Fitting a nanobody to a PIN domain-containing protein

A surface that mixes charged and oily side chains poses two problems at once. Its charges need partners if they are to give up their water, while its nonpolar parts need something of the right shape to cover them. The site on this PIN domain-containing protein is such a surface, mostly helical, with lysines and a glutamate alongside leucines and a phenylalanine. Every structure and binding effect described here is a computational prediction rather than a measurement.

The target sequence is: MMLTKDKCFVDSNICLYLLDIVDAKKEIAKTILKTNPTISTQVINENVNILFKKYKHLSNIEVVAHTKFLMHNCIVEIINEGTIAKALFTKEKYQLQWYDSLIVASALEANCTILYTEDMHHGLIIEGTLSIINPFM

The starting nanobody is: QVQLVESGGGLVQSGDSLRLSCTASGRTFSLLDMGWYRQAPGKRRELVADIFDGGIIIYADSVKGRFTISRDNTKDTVYLQMNSLKPEDTAVYYCNAWSEADFRFYWGKGTQVTVSS

Here is the predicted structure of the unmutated complex.
């Protein structure tokens, strides 16, 4: 498993694996989240939305605890107008789905060199600086 | 709440060995995932090694073959044996625990390891 001291950005599904039944993905997610990675307000919003919609066994207190956990253990970047402009550029250049392009734009703005995600091609290099890595491969 | 106390850091020369220990209290130790992380000045905290309660071990590529993580559940202690130390291993080494019951990471205060050439 490649875990590096480079600045990394973490996609939404990796954060959700903390709440799944124990398996290798949960353990890898825990290891990544211990490194104080970067996420965005989009990642937080997506987690909260999925928890309310699909994790109905969780109480509101448990959803708040997960959300606070992410905010305490991650650097949280805010999506602004500049982020959206960069996402429009990356969407067209790399032919990404919109929310993936927002994730990539946020990672570029935060000067991350690694994006951990399952949803894009492992090994793709964005703008010569951001490596897309599936941490489960 | 979990409390973690590291020991065993120090100043050594390149090529030397050092063994770090971390004792945990406050929760059933065998139910904790344990790990070692390090942070050099001006750098981000990085994985050294994790050992999970199911026996899975994850090492950073930079330490594979040189460092060994182990645990002794009878002493509530996790160890990091560091062999063939290099100047780039110089950092504060932090003990970490994950408590599923608390849904929380816990961190020790760290122990300094300095490797001179």
């Amino acid at each position: 498993m490649m875990l590096t001291k480079d600045k990394c950005f973490v996609d939404s599904n990796i954060c959700l694996y903390l709440l799944d039944i124990v398996d290798a993905k949960k353990e890898i997610a825990k290891t990544i989240l211990k490194t104080n990675p970067t996420i965005s307000t989009q990642v937080i919003n997506e987690n909260v939305n999925i928890l309310f919609k699909k994790y109905k066994h969780l109480s509101n207190i448990e959803v708040v605890a997960h959300t606070k956990f992410l905010m305490h253990n991650c650097i949280v970047e805010i999506i602004n107008e500049g982020t959206i402009a960069k996402a429009l550029f990356t969407k067209e250049k790399y032919q990404l789905q919109w929310y993936d392009s927002l994730i990539v734009a946020s990672a570029l703005e935060a000067n991350c060199t690694i994006l951990y995600t399952e949803d894009m091609h492992h090994g793709l290099i964005i703008e010569g600086t951001l490596s897309i890595i599936n941490p489960f491969m | 709440q979990v409390q973690l106390v590291e020991s065993g850091g120090g100043l050594v020369q390149s090529g030397d060995s050092l063994r770090l220990s971390c004792t945990a209290s406050g929760r059933t130790f065998s139910l904790l995932d344990m790990g070692w992380y390090r942070q050099a000045p001006g750098k981000r905290r990085e994985l050294v090694a994790d050992i999970f309660d199911g026996g899975i071990i994850i090492y950073a590529d930079s330490v594979k073959g040189r460092f060994t993580i182990s645990r002794d559940n009878t002493k509530d202690t996790v160890y990091l044996q560091m062999n063939s130390l290099k100047p780039e291993d110089t950092a504060v080494y932090y003990c970490n625990a994950w408590s599923e019951a608390d849904f929380r990471f816990y961190w020790g205060k760290g122990t300094q390891v300095t490797v001179s050439s």

Numbering runs sequentially along each chain and follows no antibody scheme. In the starting model, the binder meets the target with its three variable loops, CDR1, CDR2 and CDR3, and with part of its framework. Each candidate is made from the running best, which at first is this starting design.

The first candidate changes binder Phe52 to Leu in CDR2 and Phe105 to Asn in CDR3. According to the prediction, it binds far worse than the running best. Phe52 originally rests against target Glu27 and Lys30, while Phe105 lies among target Lys30, Leu33, Lys34, Phe69 and Asn73. With both rings gone, the binder cannot be placed reliably. Lost packing is a plausible cause, but this pair cannot show which ring matters more.

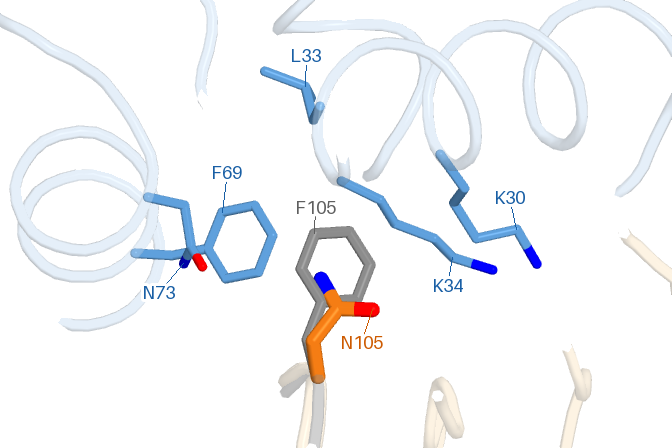
Phe105 to Asn, laid onto the earlier pose, with the old side chain gray, the new one orange and target Lys30, Leu33, Lys34, Phe69 and Asn73 blue. Dashes in these pictures mark polar contacts in a single prediction; only those that persist from model to model count as bonds in the text.

Binding is next assessed for Asp50 to Ile in the binder's CDR2, and the variant is predicted to bind far less strongly than the running best. The aspartate forms a hydrogen bond with target Thr31 and a salt bridge with target Lys34. Isoleucine can do neither, which may explain why no convincing complex emerges.

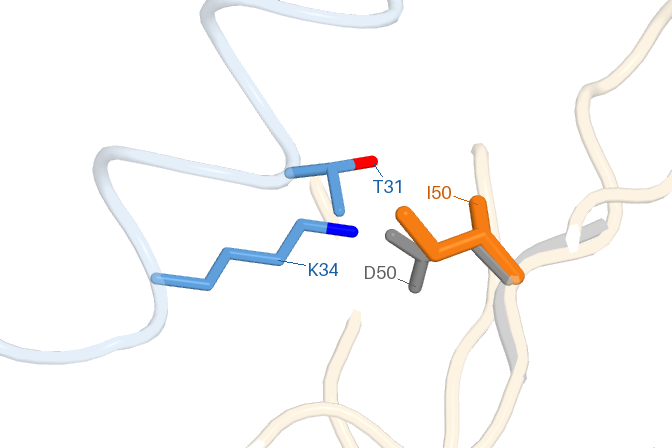
Asp50 to Ile, laid onto the earlier pose, beside target Thr31 and Lys34.

With binder Tyr59 to Arg and Asn96 to Tyr, it seems from the model that binding is far weaker. Tyr59, in CDR2, has no lasting contact with the target, whereas Asn96, in CDR3, sits against target Lys34 and hydrogen bonds to it. A bulky tyrosine might crowd that lysine, although the variant's pose is uncertain and the arginine could contribute too.

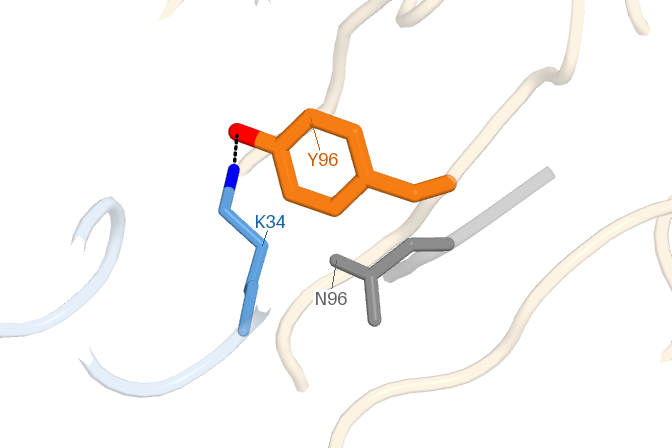
Asn96 to Tyr, with target Lys34.

Phe52 to Ser with Ile58 to Phe, both in CDR2: a far worse predicted binder. Serine removes the ring that covers target Glu27 and Lys30, while phenylalanine adds bulk where the isoleucine only grazes target Leu3, Ile28 and Thr31. No dependable pose results, so the effects of the two substitutions cannot be traced.

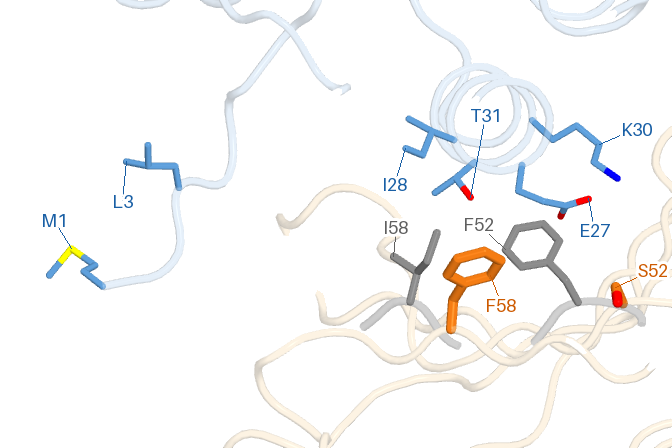
Phe52 to Ser and Ile58 to Phe, with target Leu3, Glu27, Ile28, Lys30 and Thr31.

Changing binder Phe103 to Asp gives, according to the prediction, far worse binding than the running best. This CDR3 ring occupies a largely nonpolar patch formed by target Leu18, Leu19, His66 and Phe69. The variant has no well-defined binding position, probably because a short, charged side chain covers little of the patch and is costly to pull out of water.

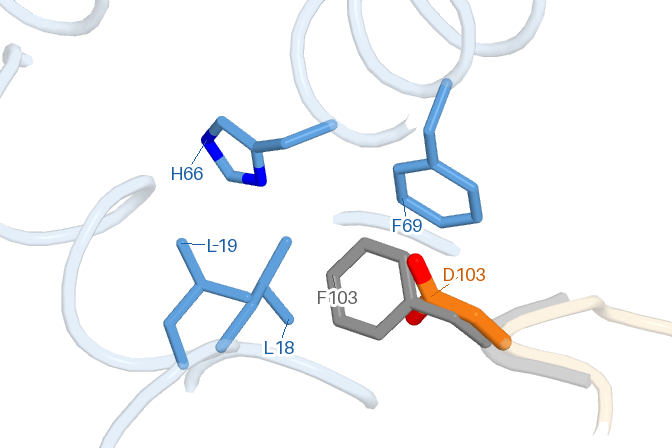
Phe103 to Asp, with target Leu18, Leu19, His66 and Phe69.

When binder Asp33 to Asn and Phe52 to Tyr are assessed together, computed binding is far weaker. Both look conservative on paper. However, the first neutralizes the CDR1 charge that pairs with target Lys30, and the second adds a hydroxyl to the ring lying against that lysine and target Glu27. The model cannot settle on a complex, and either substitution could be responsible.

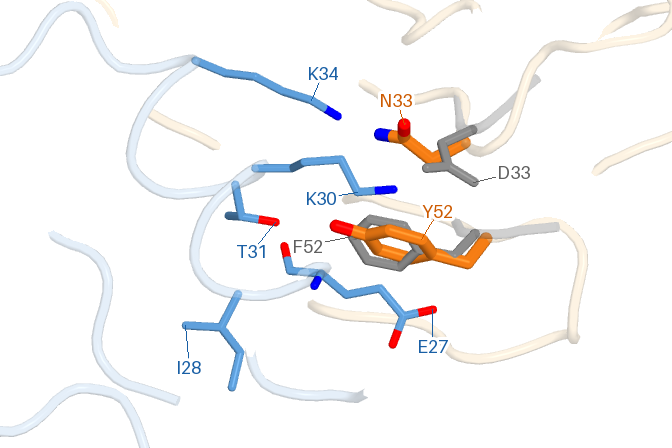
Asp33 to Asn and Phe52 to Tyr, laid onto the earlier pose, near target Glu27, Lys30 and Thr31.

The Gly55 to Asp variant seems, in the model, to bind about as strongly as the running best. Neither residue at this CDR2 position holds a steady contact with the target. Elsewhere, binder Ile58 gains packing against target Ile28, and binder Phe105 loses touch with target Lys30. The new charge apparently finds no partner, and the starting design remains the running best.

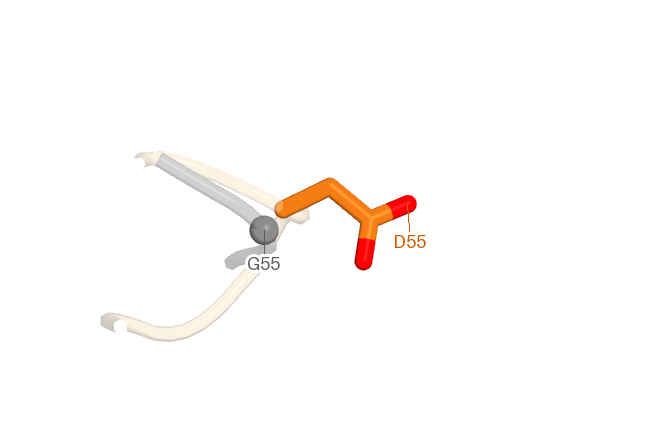
Gly55 to Asp, with no target residue close enough to be drawn.

Phe103 to Ile: a worse binder by prediction. Where the ring lies against target Leu18, Leu19, His66 and Phe69, isoleucine only brushes target Ala65 and Phe69. Binder Phe105 also loses its contact with target Lys30. Being oily is apparently not enough here, and the patch seems to need the reach and broad face of a ring.

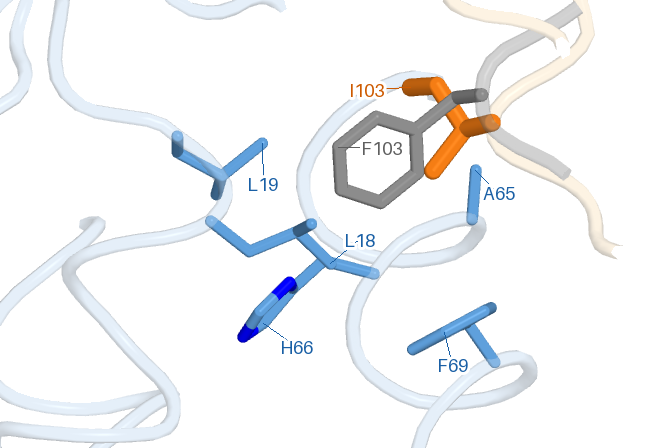
Phe103 to Ile, with target Leu18, Leu19, Ala65, His66 and Phe69.

For Gly54 to Asn in the binder's CDR2, the prediction is better binding than the running best. Glycine makes no steady contact, but the asparagine amide hydrogen bonds to target Glu27. Packing also appears between binder Ile56 and target Glu27, binder Ile58 and target Ile28, and binder Trp98 and target Leu18, though binder Phe105 lets go of target Lys30. The new bond may help seat the loop against the helix. Asn54 is carried forward.

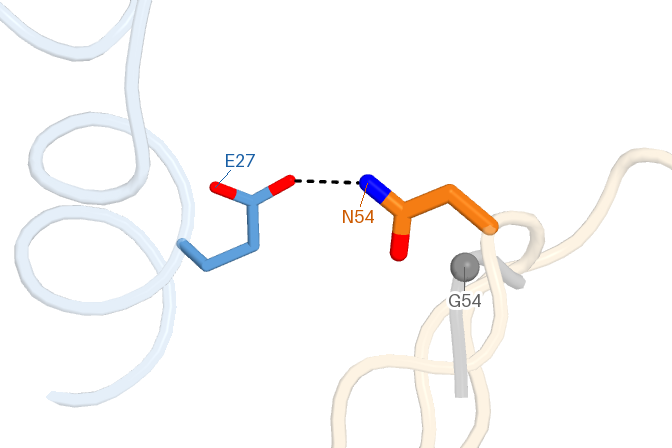
Gly54 to Asn, with target Glu27.

Binder Phe52 to Leu is now assessed alone, and is predicted to bind less strongly than the new running best. Leucine still touches target Glu27 but no longer reaches target Lys30. The binder's Asn54 hydrogen bond and the packing by Ile56 and Ile58 disappear, and its Asp33 ends up near the like charge of target Glu27. The ring seems to support its neighbors' contacts as well as making its own.

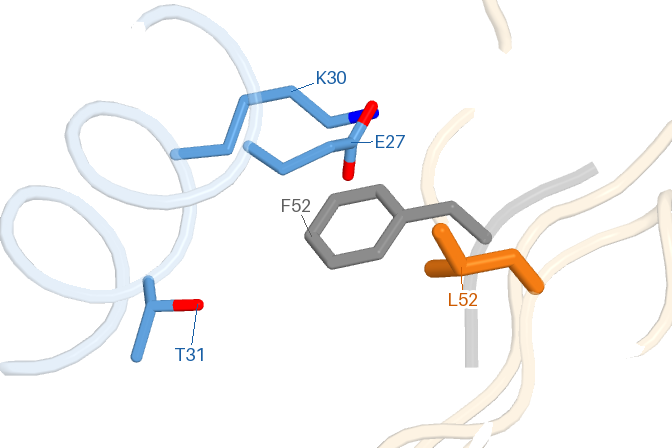
Phe52 to Leu, with target Glu27, Lys30 and Thr31.

With binder Phe105 to Asn alone, it seems that modelled binding is far weaker. The ring nestles among target Leu33, Lys34, Phe69 and Asn73, whereas the smaller, polar amide only skims the last three. New contacts elsewhere, including a hydrogen bond from binder Arg45 to target Asn36, apparently cannot make up for that lost coverage.

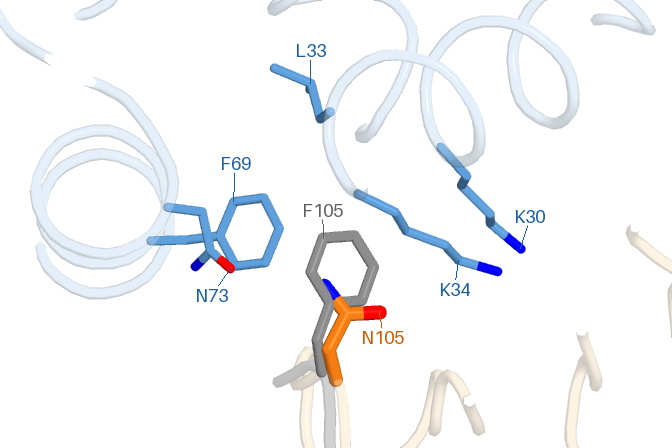
Phe105 to Asn, with target Lys30, Leu33, Lys34, Phe69 and Asn73.

Trp98 to Leu in CDR3: a far worse binder in the computation. Leucine keeps the tryptophan's contacts with target Lys30 and Phe69 but misses target Leu18. Binder Phe103 also comes away from target Leu18, His66 and Phe69, which suggests that position 98 helps hold that nearby ring in place.

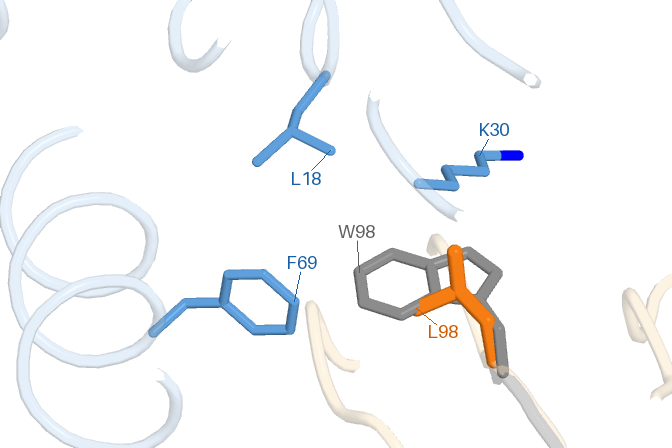
Trp98 to Leu, with target Leu18, Lys30 and Phe69.

Binder Phe52 to Tyr, by itself, binds far worse according to the prediction. Tyrosine adds hydrogen bonds to target Thr31 and the backbone of target Glu27, but gives up packing against target Lys30. Binder Ile56, Ile58 and Trp98 lose contacts, and binder Asp33 sits close to the negative charge of target Glu27. Accommodating the hydroxyl may disturb more than its bonds repay.

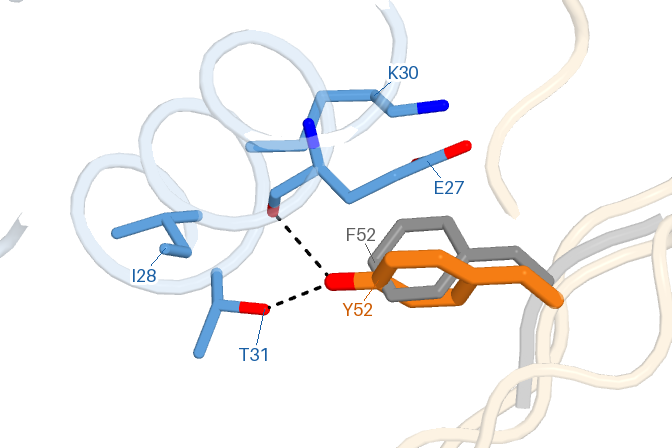
Phe52 to Tyr, with target Glu27, Ile28, Lys30 and Thr31.

Assessed as a pair, binder Asn96 to Asp and Trp98 to Leu give far weaker predicted binding. An aspartate might in principle turn the hydrogen bond with target Lys34 into a salt bridge, but there is no trustworthy pose to show one. Since the leucine is already very costly alone, this candidate says little about the aspartate.

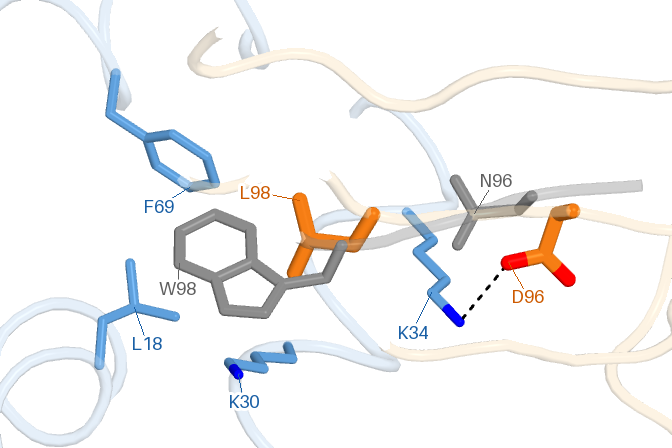
Asn96 to Asp and Trp98 to Leu, with target Leu18, Lys30, Lys34 and Phe69.

The Trp98 to Phe variant seems, from the prediction, to bind more strongly than the running best. The smaller ring keeps target Lys30 and Phe69 covered, although both it and binder Phe103 lose touch with target Leu18. Unlike leucine, it leaves Phe103 against target His66 and Phe69, so a flat aromatic face may be what supports that neighbor. The contacts do not explain its advantage over tryptophan. Phe98 joins Asn54 in the running best.

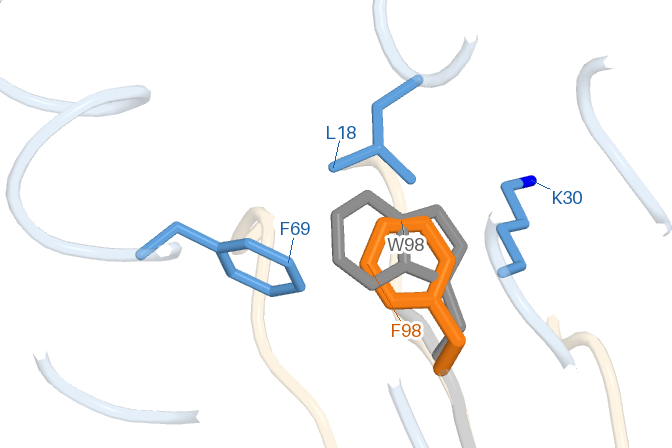
Trp98 to Phe, with target Leu18, Lys30 and Phe69.

Asp33 to Gly with Asn96 to Gly: a far worse predicted binder. The salt bridge to target Lys30 and the hydrogen bond to target Lys34 both vanish. The nanobody shifts, leaving its Gly33 just grazing target Lys68 and its Gly96 without a steady partner. Lost polar anchors and floppier loops could both play a part.

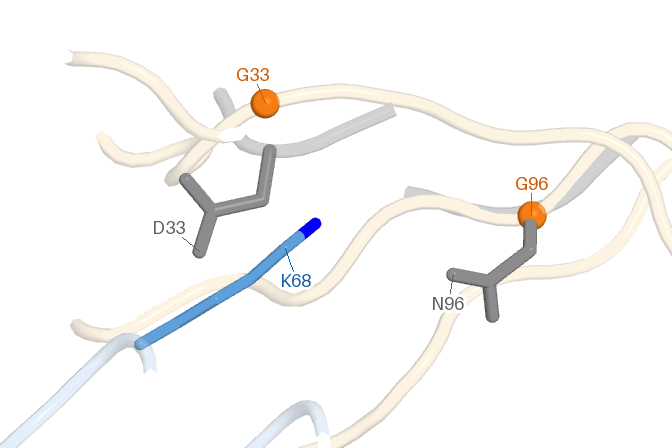
Asp33 to Gly and Asn96 to Gly, with the old binder laid onto the new pose and target Lys68 drawn.

Phe103 to Tyr and Arg104 to Ala come together in the binder's CDR3, and according to the prediction the variant binds better than the running best. Tyrosine preserves the packing against target Leu19, Ala65, His66 and Phe69 and adds a hydrogen bond to His66. Binder position 104 only brushes target Phe69, before and after. The new bond may help, as may removing a positive charge near a lysine-rich site, but neither substitution is tested alone. Both are carried forward.

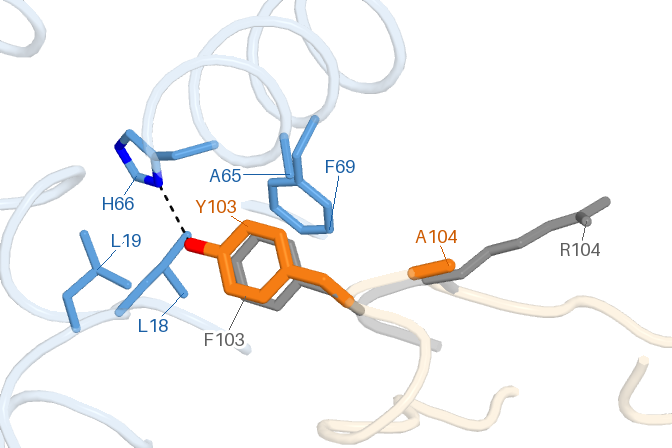
Phe103 to Tyr and Arg104 to Ala, with target Leu18, Leu19, Ala65, His66 and Phe69.

Binding is assessed for binder Asn96 to Tyr with Glu100 to Asp, and is computed to be far weaker than for the running best. Glu100, in CDR3, forms salt bridges with target Lys26 and Lys30, which the shorter aspartate may struggle to reach. Tyrosine meanwhile replaces the small amide bonded to target Lys34. Without a reliable pose, the blame cannot be divided.

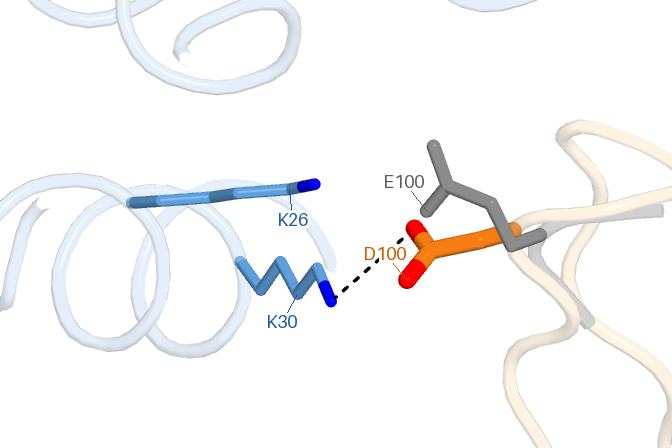
Glu100 to Asp, with target Lys26 and Lys30.

The overall best design carries Gly54 to Asn, Trp98 to Phe, Phe103 to Tyr and Arg104 to Ala. It is predicted to bind far better than the starting nanobody, and its interface is modelled with confidence.

Its sequence is: QVQLVESGGGLVQSGDSLRLSCTASGRTFSLLDMGWYRQAPGKRRELVADIFDNGIIIYADSVKGRFTISRDNTKDTVYLQMNSLKPEDTAVYYCNAFSEADYAFYWGKGTQVTVSS

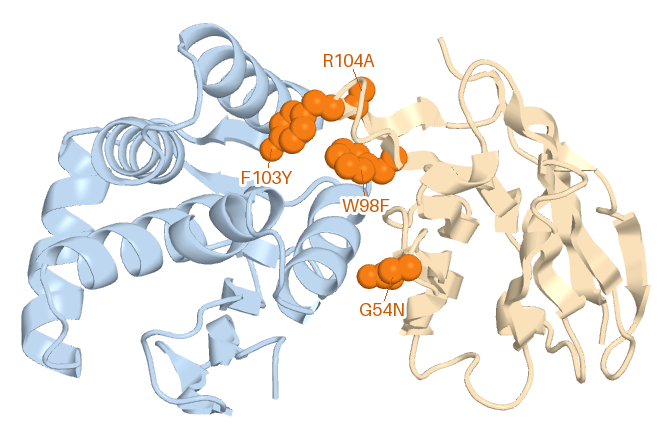
The whole final complex, with the target pale blue, the binder pale orange and the side chains that differ from the start as orange spheres.

The predictions favor a binder that gathers aromatic rings around target Phe69: phenylalanine at binder positions 98 and 105, and a ring at 103, where tyrosine paired with Ala104 does best. The smaller, nonaromatic replacements tried at these three positions all weaken predicted binding. Beside target Glu27, the models prefer phenylalanine at binder position 52 over both leucine and tyrosine, along with a hydrogen-bonding asparagine at 54.

They also favor keeping polar partners for the target's lysines: binder Asp33 for Lys30, binder Asp50 and Asn96 for Lys34, and binder Glu100 for Lys26 and Lys30. Of these, only Asp50 is tested alone, so the case for the others is less certain. The things to avoid, by these predictions, are stripping the lysines of their partners, putting a charge on the nonpolar patch, and gaining a hydrogen bond at the expense of the packing around it.